# Designing a minibinder for a Cytophagales lipoprotein

The target is a lipoprotein from Cytophagales.

Target sequence: MRTRPVFRALLLLSAPLFNNCNGQATQTPTHNPLQQIQESHIEANVPDESRFAAFMQRDLEEYFSDDYGKKVTVQWEFLREGATQSGVAYPKYYLWTKIYVGEKFLNEGAVRVAAIEKTTFEVTNFVSIDEIKKKKQDIYLVFPAPVCEKIKAKIH

Starting binder: QDEEMLREKFEELVKENEDNDIVVDIVEYLKKKAKKNPKAAILLKLFIKLIREYYKKKEEAEEEQ

Predicted structure:
Amino acid sequence: MRTRPVFRALLLLSAPLFNNCNGQATQTPTHNPLQQIQESHIEANVPDESRFAAFMQRDLEEYFSDDYGKKVTVQWEFLREGATQSGVAYPKYYLWTKIYVGEKFLNEGAVRVAAIEKTTFEVTNFVSIDEIKKKKQDIYLVFPAPVCEKIKAKIH
Amino acid sequence: QDEEMLREKFEELVKENEDNDIVVDIVEYLKKKAKKNPKAAILLKLFIKLIREYYKKKEEAEEEQ
């Protein structure tokens, strides 16, 4: 029900990007059609603020538990504030994750997730810290450039 | 001349779309198509090469400063 605070925060954090799409069209009073599509996709797919963290936690743990074949816990943090859009795909979030069995560290790396129908975060890509260190330039094939800068800062 | 225009258009695409998913979504699309389409596989390899070169040049320029 109360989805507006999340969407307002996402719009505010993404405003420079959307405004840049409209920057040269500032002489027009109308909404940019691409920006309207992007905002509509975010409103339709990103969970309410009260459910966001719980759904993210559930879905990250399900993905990695399936991947490792045992129950794991996942600590995560944003690599970018707010969702990104391509105009044709689900909104994306980019996270740094640390994976544990109990208190034992297993792995860490960058994750790309898609927000789907307000209920699900689907992991589309995971690149481990070891993979990143081996092929540092290849993170640009998976992650937008500002996210890559955050990744490089994390692995130093 | 056509090669120079193609590279210029590609670099413009990447520069204009650094903070959204368009470039990475194109890579994912081409990866899926390349499994059954040899022309898509060739285009994928070219696209990857151009992305790597663009960001290598950009990082080298930033290190000079």

Every complex here is a computer model, and every binding outcome is a prediction drawn from those models, not a measurement.

## Along the three helices

Q: What happens with K to E at position 9, D to S at 21, V to P at 24 and K to V at 39?

A: The design ranks higher and becomes the baseline. Binder S21 still touches target T84 but gives up the aspartate's hydrogen bonds to T84, Q85 and Y94. P24 keeps the valine's hydrophobic contacts with target L141, V142 and F143, while positions 9 and 39 stay off the interface. The binder resettles, bringing its L6 and F10 against target L11. That nonpolar contact may help, but no single mutation can take the credit.

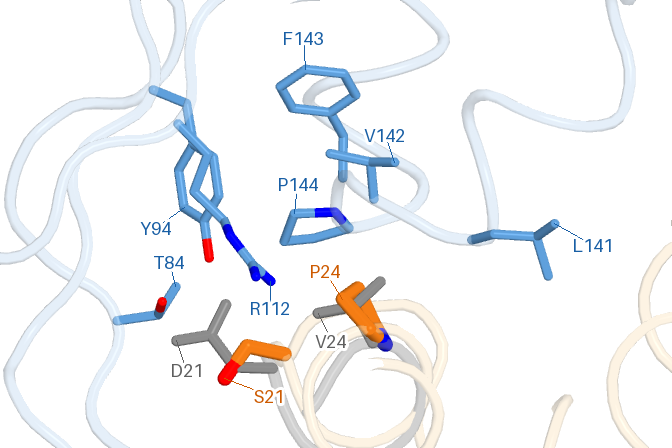
V to P at 24 and D to S at 21 near target T84, Y94 and L141–P144, with old side chains gray, new ones orange and target residues blue. Dashes in these pictures mark polar contacts in a single prediction; some don't hold up in repeat predictions, and the text doesn't count them.

Q: What about E to L at position 16, N to L at 17, E to K at 18 and L to V at 46?

A: This trial ranks far lower. Binder L46 nestles against target V6, F7 and L10, which the shorter valine does not reach. The binder's loop also loses its contact with target F18 and the backbone hydrogen bond from position 18 to target A145.

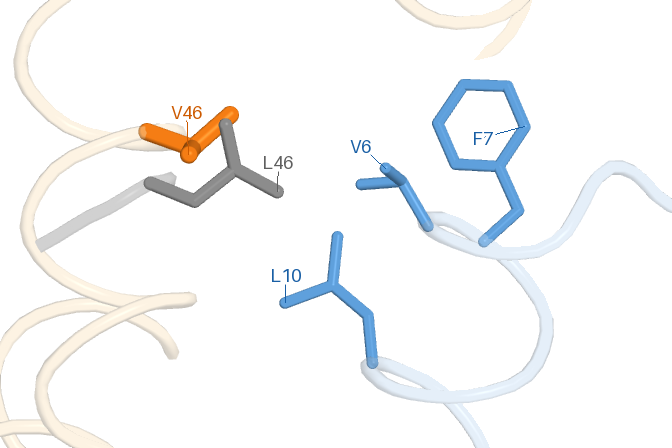
L to V at 46, with target V6, F7 and L10.

Q: How does the baseline take E to A at position 3, E to D at 18, L to N at 43 and L to K at 50?

A: The set is predicted to impair binding severely. Binder L43 covers target V6, A9 and L10, and L50 meets target F7. Asparagine only grazes V6 and lysine loses contact, plausibly because polar groups suit this greasy surface poorly. The hydrogen bonds to target T3 and A145 also go.

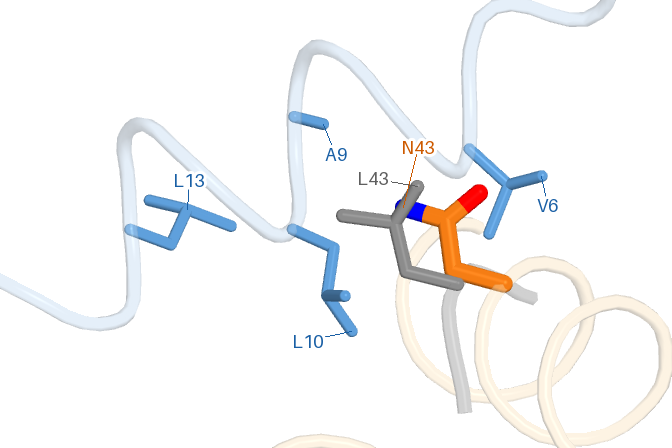
L to N at 43, with target V6, A9, L10 and L13.

Q: Where do L to S at position 6, L to M at 13, N to D at 17 and F to L at 47 lead?

A: They rank lower. Binder S6 is small and polar, and retains little of the leucine's contact with target F7 and L11. M13 moves from target F18 to F7, and D17 leaves F18 too, although L47 still reaches target L10. Thinner hydrophobic coverage may be the cost.

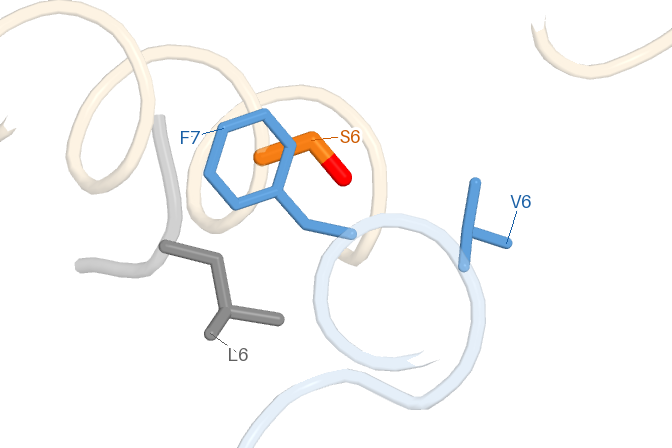
L to S at 6, overlaid near target V6 and F7.

Q: And D to L at position 2, N to D at 20, L to A at 43 and R to Q at 52?

A: The combination is predicted to impair binding. Binder A43 is too short to cover the leucine's patch, and neutral Q52 cannot keep the arginine's salt bridge to target D138. D20 trades a hydrogen bond to the backbone of target C21 for contact with A145, while position 2 has little contact to lose.

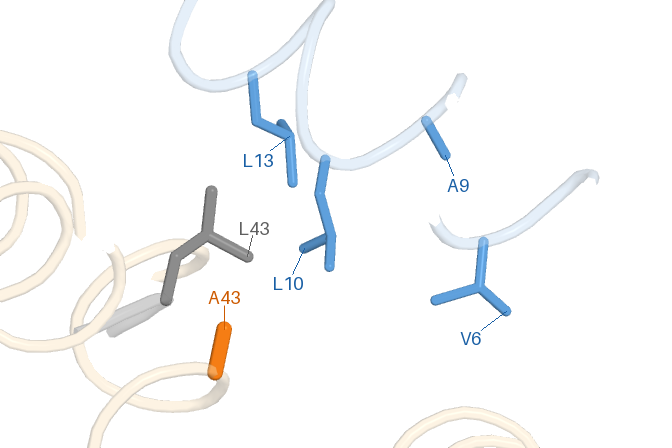
L to A at 43, with target V6, A9, L10 and L13.

## The loop and its neighbors

Q: What comes of E to P at position 18, N to S at 20, F to L at 47 and R to Q at 52?

A: The variant ranks lower. Binder P18 loses the backbone hydrogen bond to target A145, perhaps because proline has no amide hydrogen and restricts the loop's shape. The bond to target C21 and the salt bridge to D138 disappear too, and L47 turns from target L10 to F7.

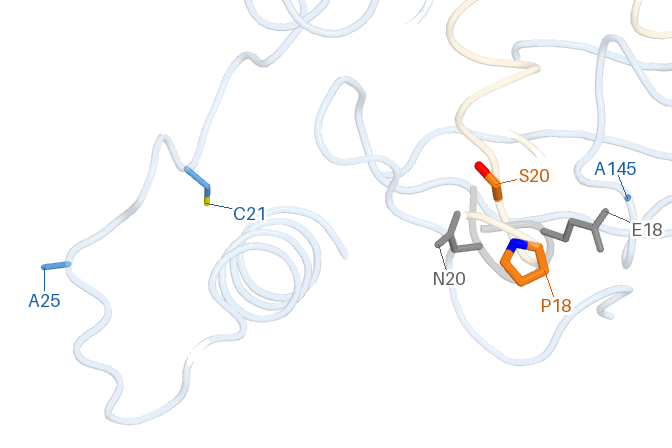
E to P at 18 and N to S at 20, with target C21, A25 and A145.

Q: How do E to I at position 3, N to F at 17, L to Y at 46 and K to N at 56 fare?

A: They rank below the baseline. Binder I3, F17 and Y46 all lose their predecessors' contacts, at target T3, F18 and the V6/F7/L10 patch respectively. Only N56 holds its place, beside target Q137. With valine and tyrosine both losing contact at 46, leucine's particular shape may matter in this pose.

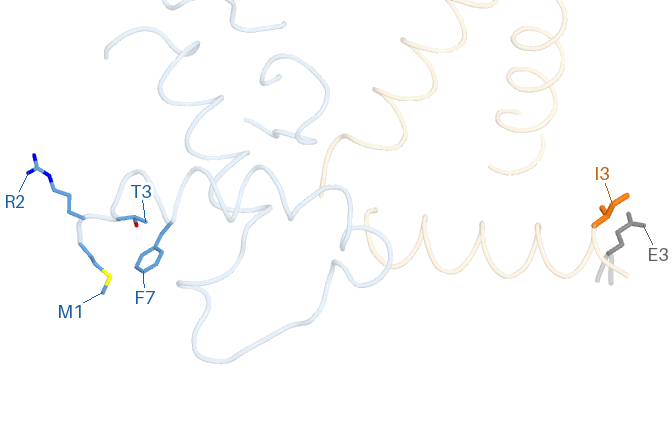
E to I at 3, with target M1, R2, T3 and F7.

Q: What follows from L to Q at position 6, V to I at 14, V to I at 23 and P to I at 24?

A: The result ranks lower. Binder I24 keeps target L141, V142 and F143 and adds P144. However, I14 and I23 lose touch with target F18, and polar Q6 leaves F7 and L11 for V6. Those losses may outweigh the added contact.

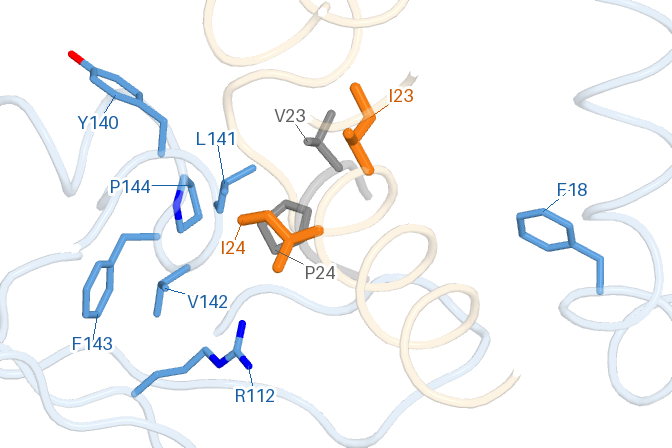
P to I at 24 and V to I at 23, with target F18, R112 and Y140–P144.

Q: What about I to A at position 22, P to V at 24, I to N at 51 and E to H at 59?

A: These are predicted to impair binding greatly. Binder A22 abandons target L17, F18 and C21 for S86. Both V24 and N51 lose contact with target L141, although N51 hydrogen-bonds to the backbone of Y140. H59 loses the glutamate's bonds to target Q137, Y140 and K152. Hydrophobic and polar anchors weaken together, which could explain the size of the drop.

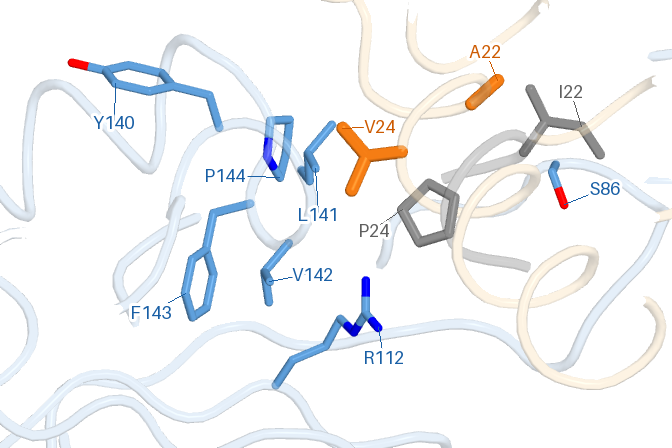
P to V at 24 and I to A at 22, with target S86, R112 and Y140–P144.

## Charged and polar positions

Q: What is the effect of L to D at position 6, E to H at 16, V to I at 23 and E to L at 59?

A: The trial ranks lower. Binder L59 lies against target K136, Q137 and K152, but cannot replace the glutamate's hydrogen bonds or salt bridge. D6 keeps target F7 and reaches R4 while losing L11, I23 again leaves target F18, and H16 makes no lasting contact.

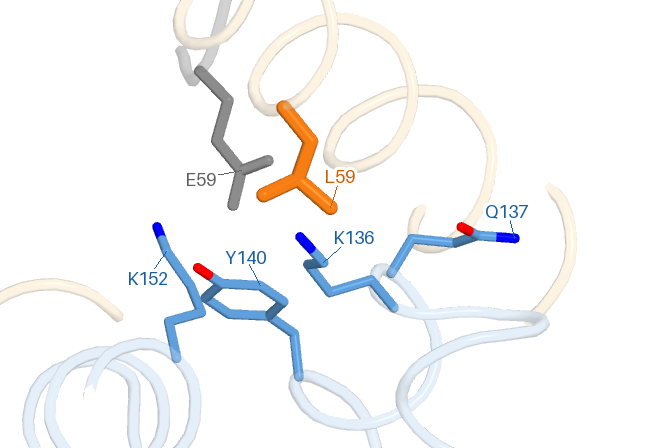
E to L at 59, with target K136, Q137, Y140 and K152.

Q: How does the design respond to E to K at position 3, S to K at 21, I to R at 22 and R to E at 52?

A: It ranks far lower, and the model cannot place the binder reliably, so the new contacts are unknown. Judging from the baseline, binder E52 would face a like charge at target D138, and R22 would put a charge beside target L17 and F18.

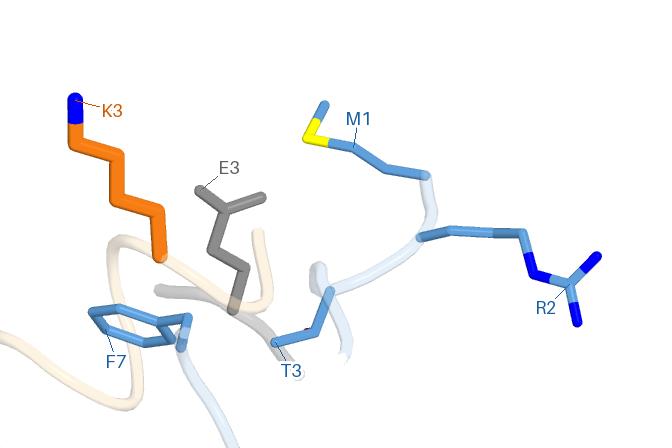
E to K at 3, laid onto the baseline pose near target M1, R2, T3 and F7.

Q: What do N to D at position 20 and Y to F at 54 do?

A: The pair is predicted to impair binding. Neither residue at 54 holds a target contact. Binder D20 loses the hydrogen bond to the backbone of target C21, possibly because aspartate lacks asparagine's donor group, and only brushes Q85, S86 and P144.

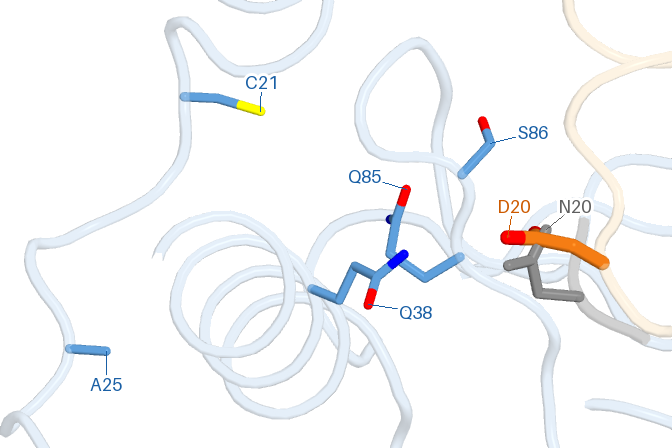
N to D at 20, with target C21, A25, Q38, Q85 and S86.

## Helix 2 and the flanking helices

Q: How about V to I at position 27 and K to E at 57?

A: This design ranks lower. Despite its extra carbon, binder I27 makes less contact with target L141 than valine does, and position 57 stays clear of the target. The binder shifts and loses target L11, hinting that the larger side chain disturbs the fit.

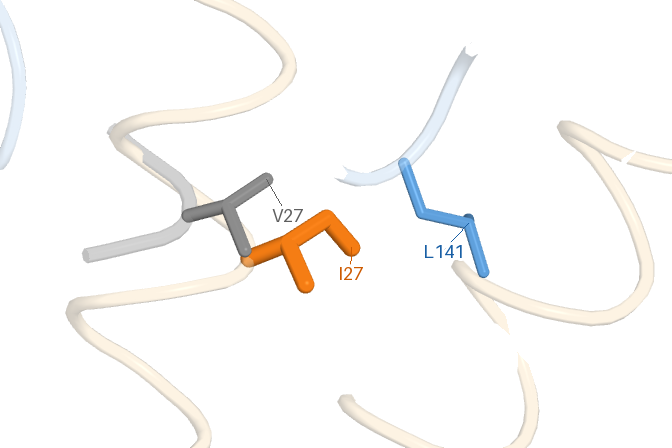
V to I at 27, with target L141.

Q: What happens with D to N at position 2 and K to Q at 56?

A: Together they rank lower. Binder N2 loses a faint contact with target T3, and Q56 only skims target Q137. Contacts with target L11 and F18 thin out elsewhere, but these small changes offer no clear explanation.

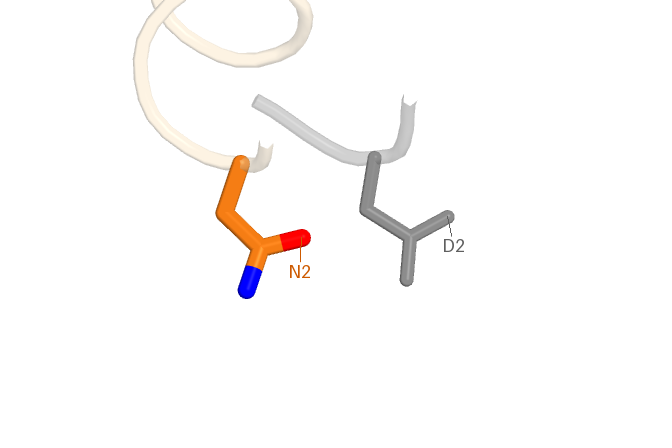
D to N at 2, shown as an overlay.

Q: What comes of E to Q at position 18 and I to L at 26?

A: The pair is predicted to improve binding and becomes the baseline. Binder Q18 preserves the backbone hydrogen bond to target A145, while L26 switches from target L17 and F18 to L10. Helix 1 finds new partners, with binder E9 at target P5, F10 at V6, and E16 in a salt bridge with R4. The rearrangement may underlie the gain, but the two mutations are not tested separately.

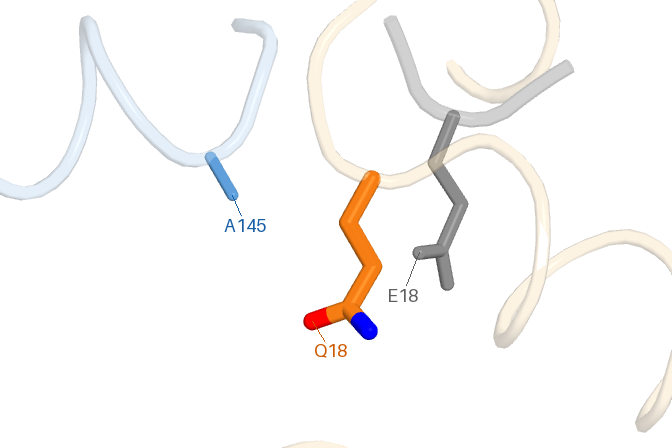
E to Q at 18, with target A145.

Q: Where do F to W at position 10, L to E at 13, D to E at 19 and V to A at 27 lead?

A: They rank far lower. Binder W10 loses target V6, E13 loses a slight touch on R4, and E19 loses P146. A27, like the valine, only grazes target L141. The salt bridge from binder D25 to target K92 also breaks, suggesting that the disturbance spreads beyond the mutated sites.

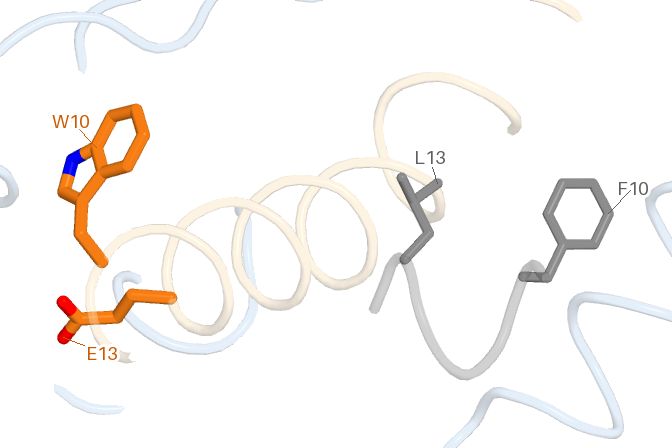
L to E at 13 and F to W at 10, shown as an overlay.

Q: What about E to Q at position 12, E to D at 28, K to R at 33 and E to F at 59?

A: The set is predicted to impair binding sharply. The shorter binder D28 keeps a salt bridge to target R112 but not K92. F59 spreads over target K136, Q137, Y140 and K152 without the glutamate's polar bonds. R33 leaves target S14, and helix 1 loses its contacts with target R4, P5 and V6. Extra nonpolar contact seems a poor exchange for paired charges.

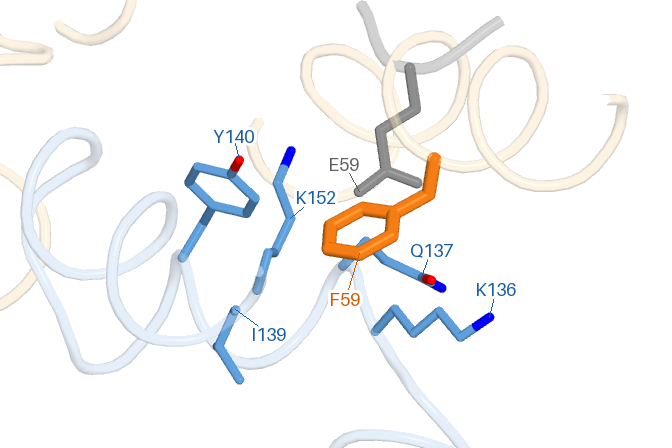
E to F at 59, overlaid near target K136, Q137, I139, Y140 and K152.

## The whole interface

The best design carries E9, Q18, S21, P24, L26 and V39. It ranks far higher than the start, and its interface is modeled with confidence.

Final binder: QDEEMLREEFEELVKENQDNSIVPDLVEYLKKKAKKNPVAAILLKLFIKLIREYYKKKEEAEEEQ

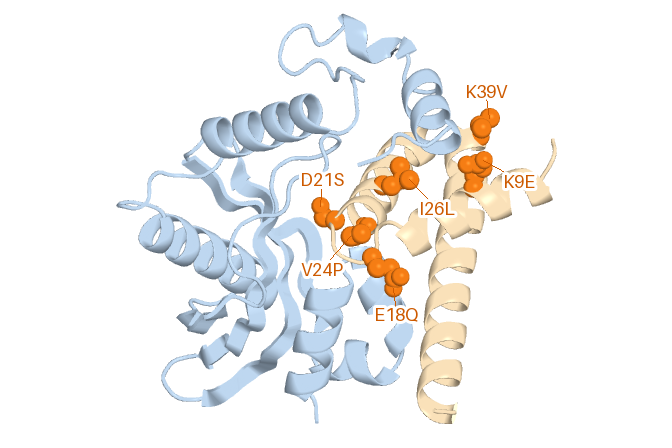
The final complex, with the target pale blue, the binder pale orange and side chains that differ from the start as orange spheres.

Since mutations come in groups, the preferences at individual positions are inferences. The predictions favor a hydrophobic center, with binder P24, I48, I51 and Y55 covering the target's Y140–A145 stretch. Beside it, binder Q18 holds a backbone hydrogen bond to target A145, and a small S21 bonds to target T84.

Around that center, they favor complementary charges: binder D25 and E28 at target K92, E28 also at R112, R52 at D138, E59 at K152 and E16 at R4. Binder F10, L26 and Y29 supply nonpolar surface for target V6 and L10, though contacts with this N-terminal stretch vary between models and are less certain.

The predictions disfavor designs that remove the charge at binder position 52 or 59, shorten E28, put proline at 18, or make the hydrophobic residues at 6, 22, 43, 50 and 51 smaller or more polar.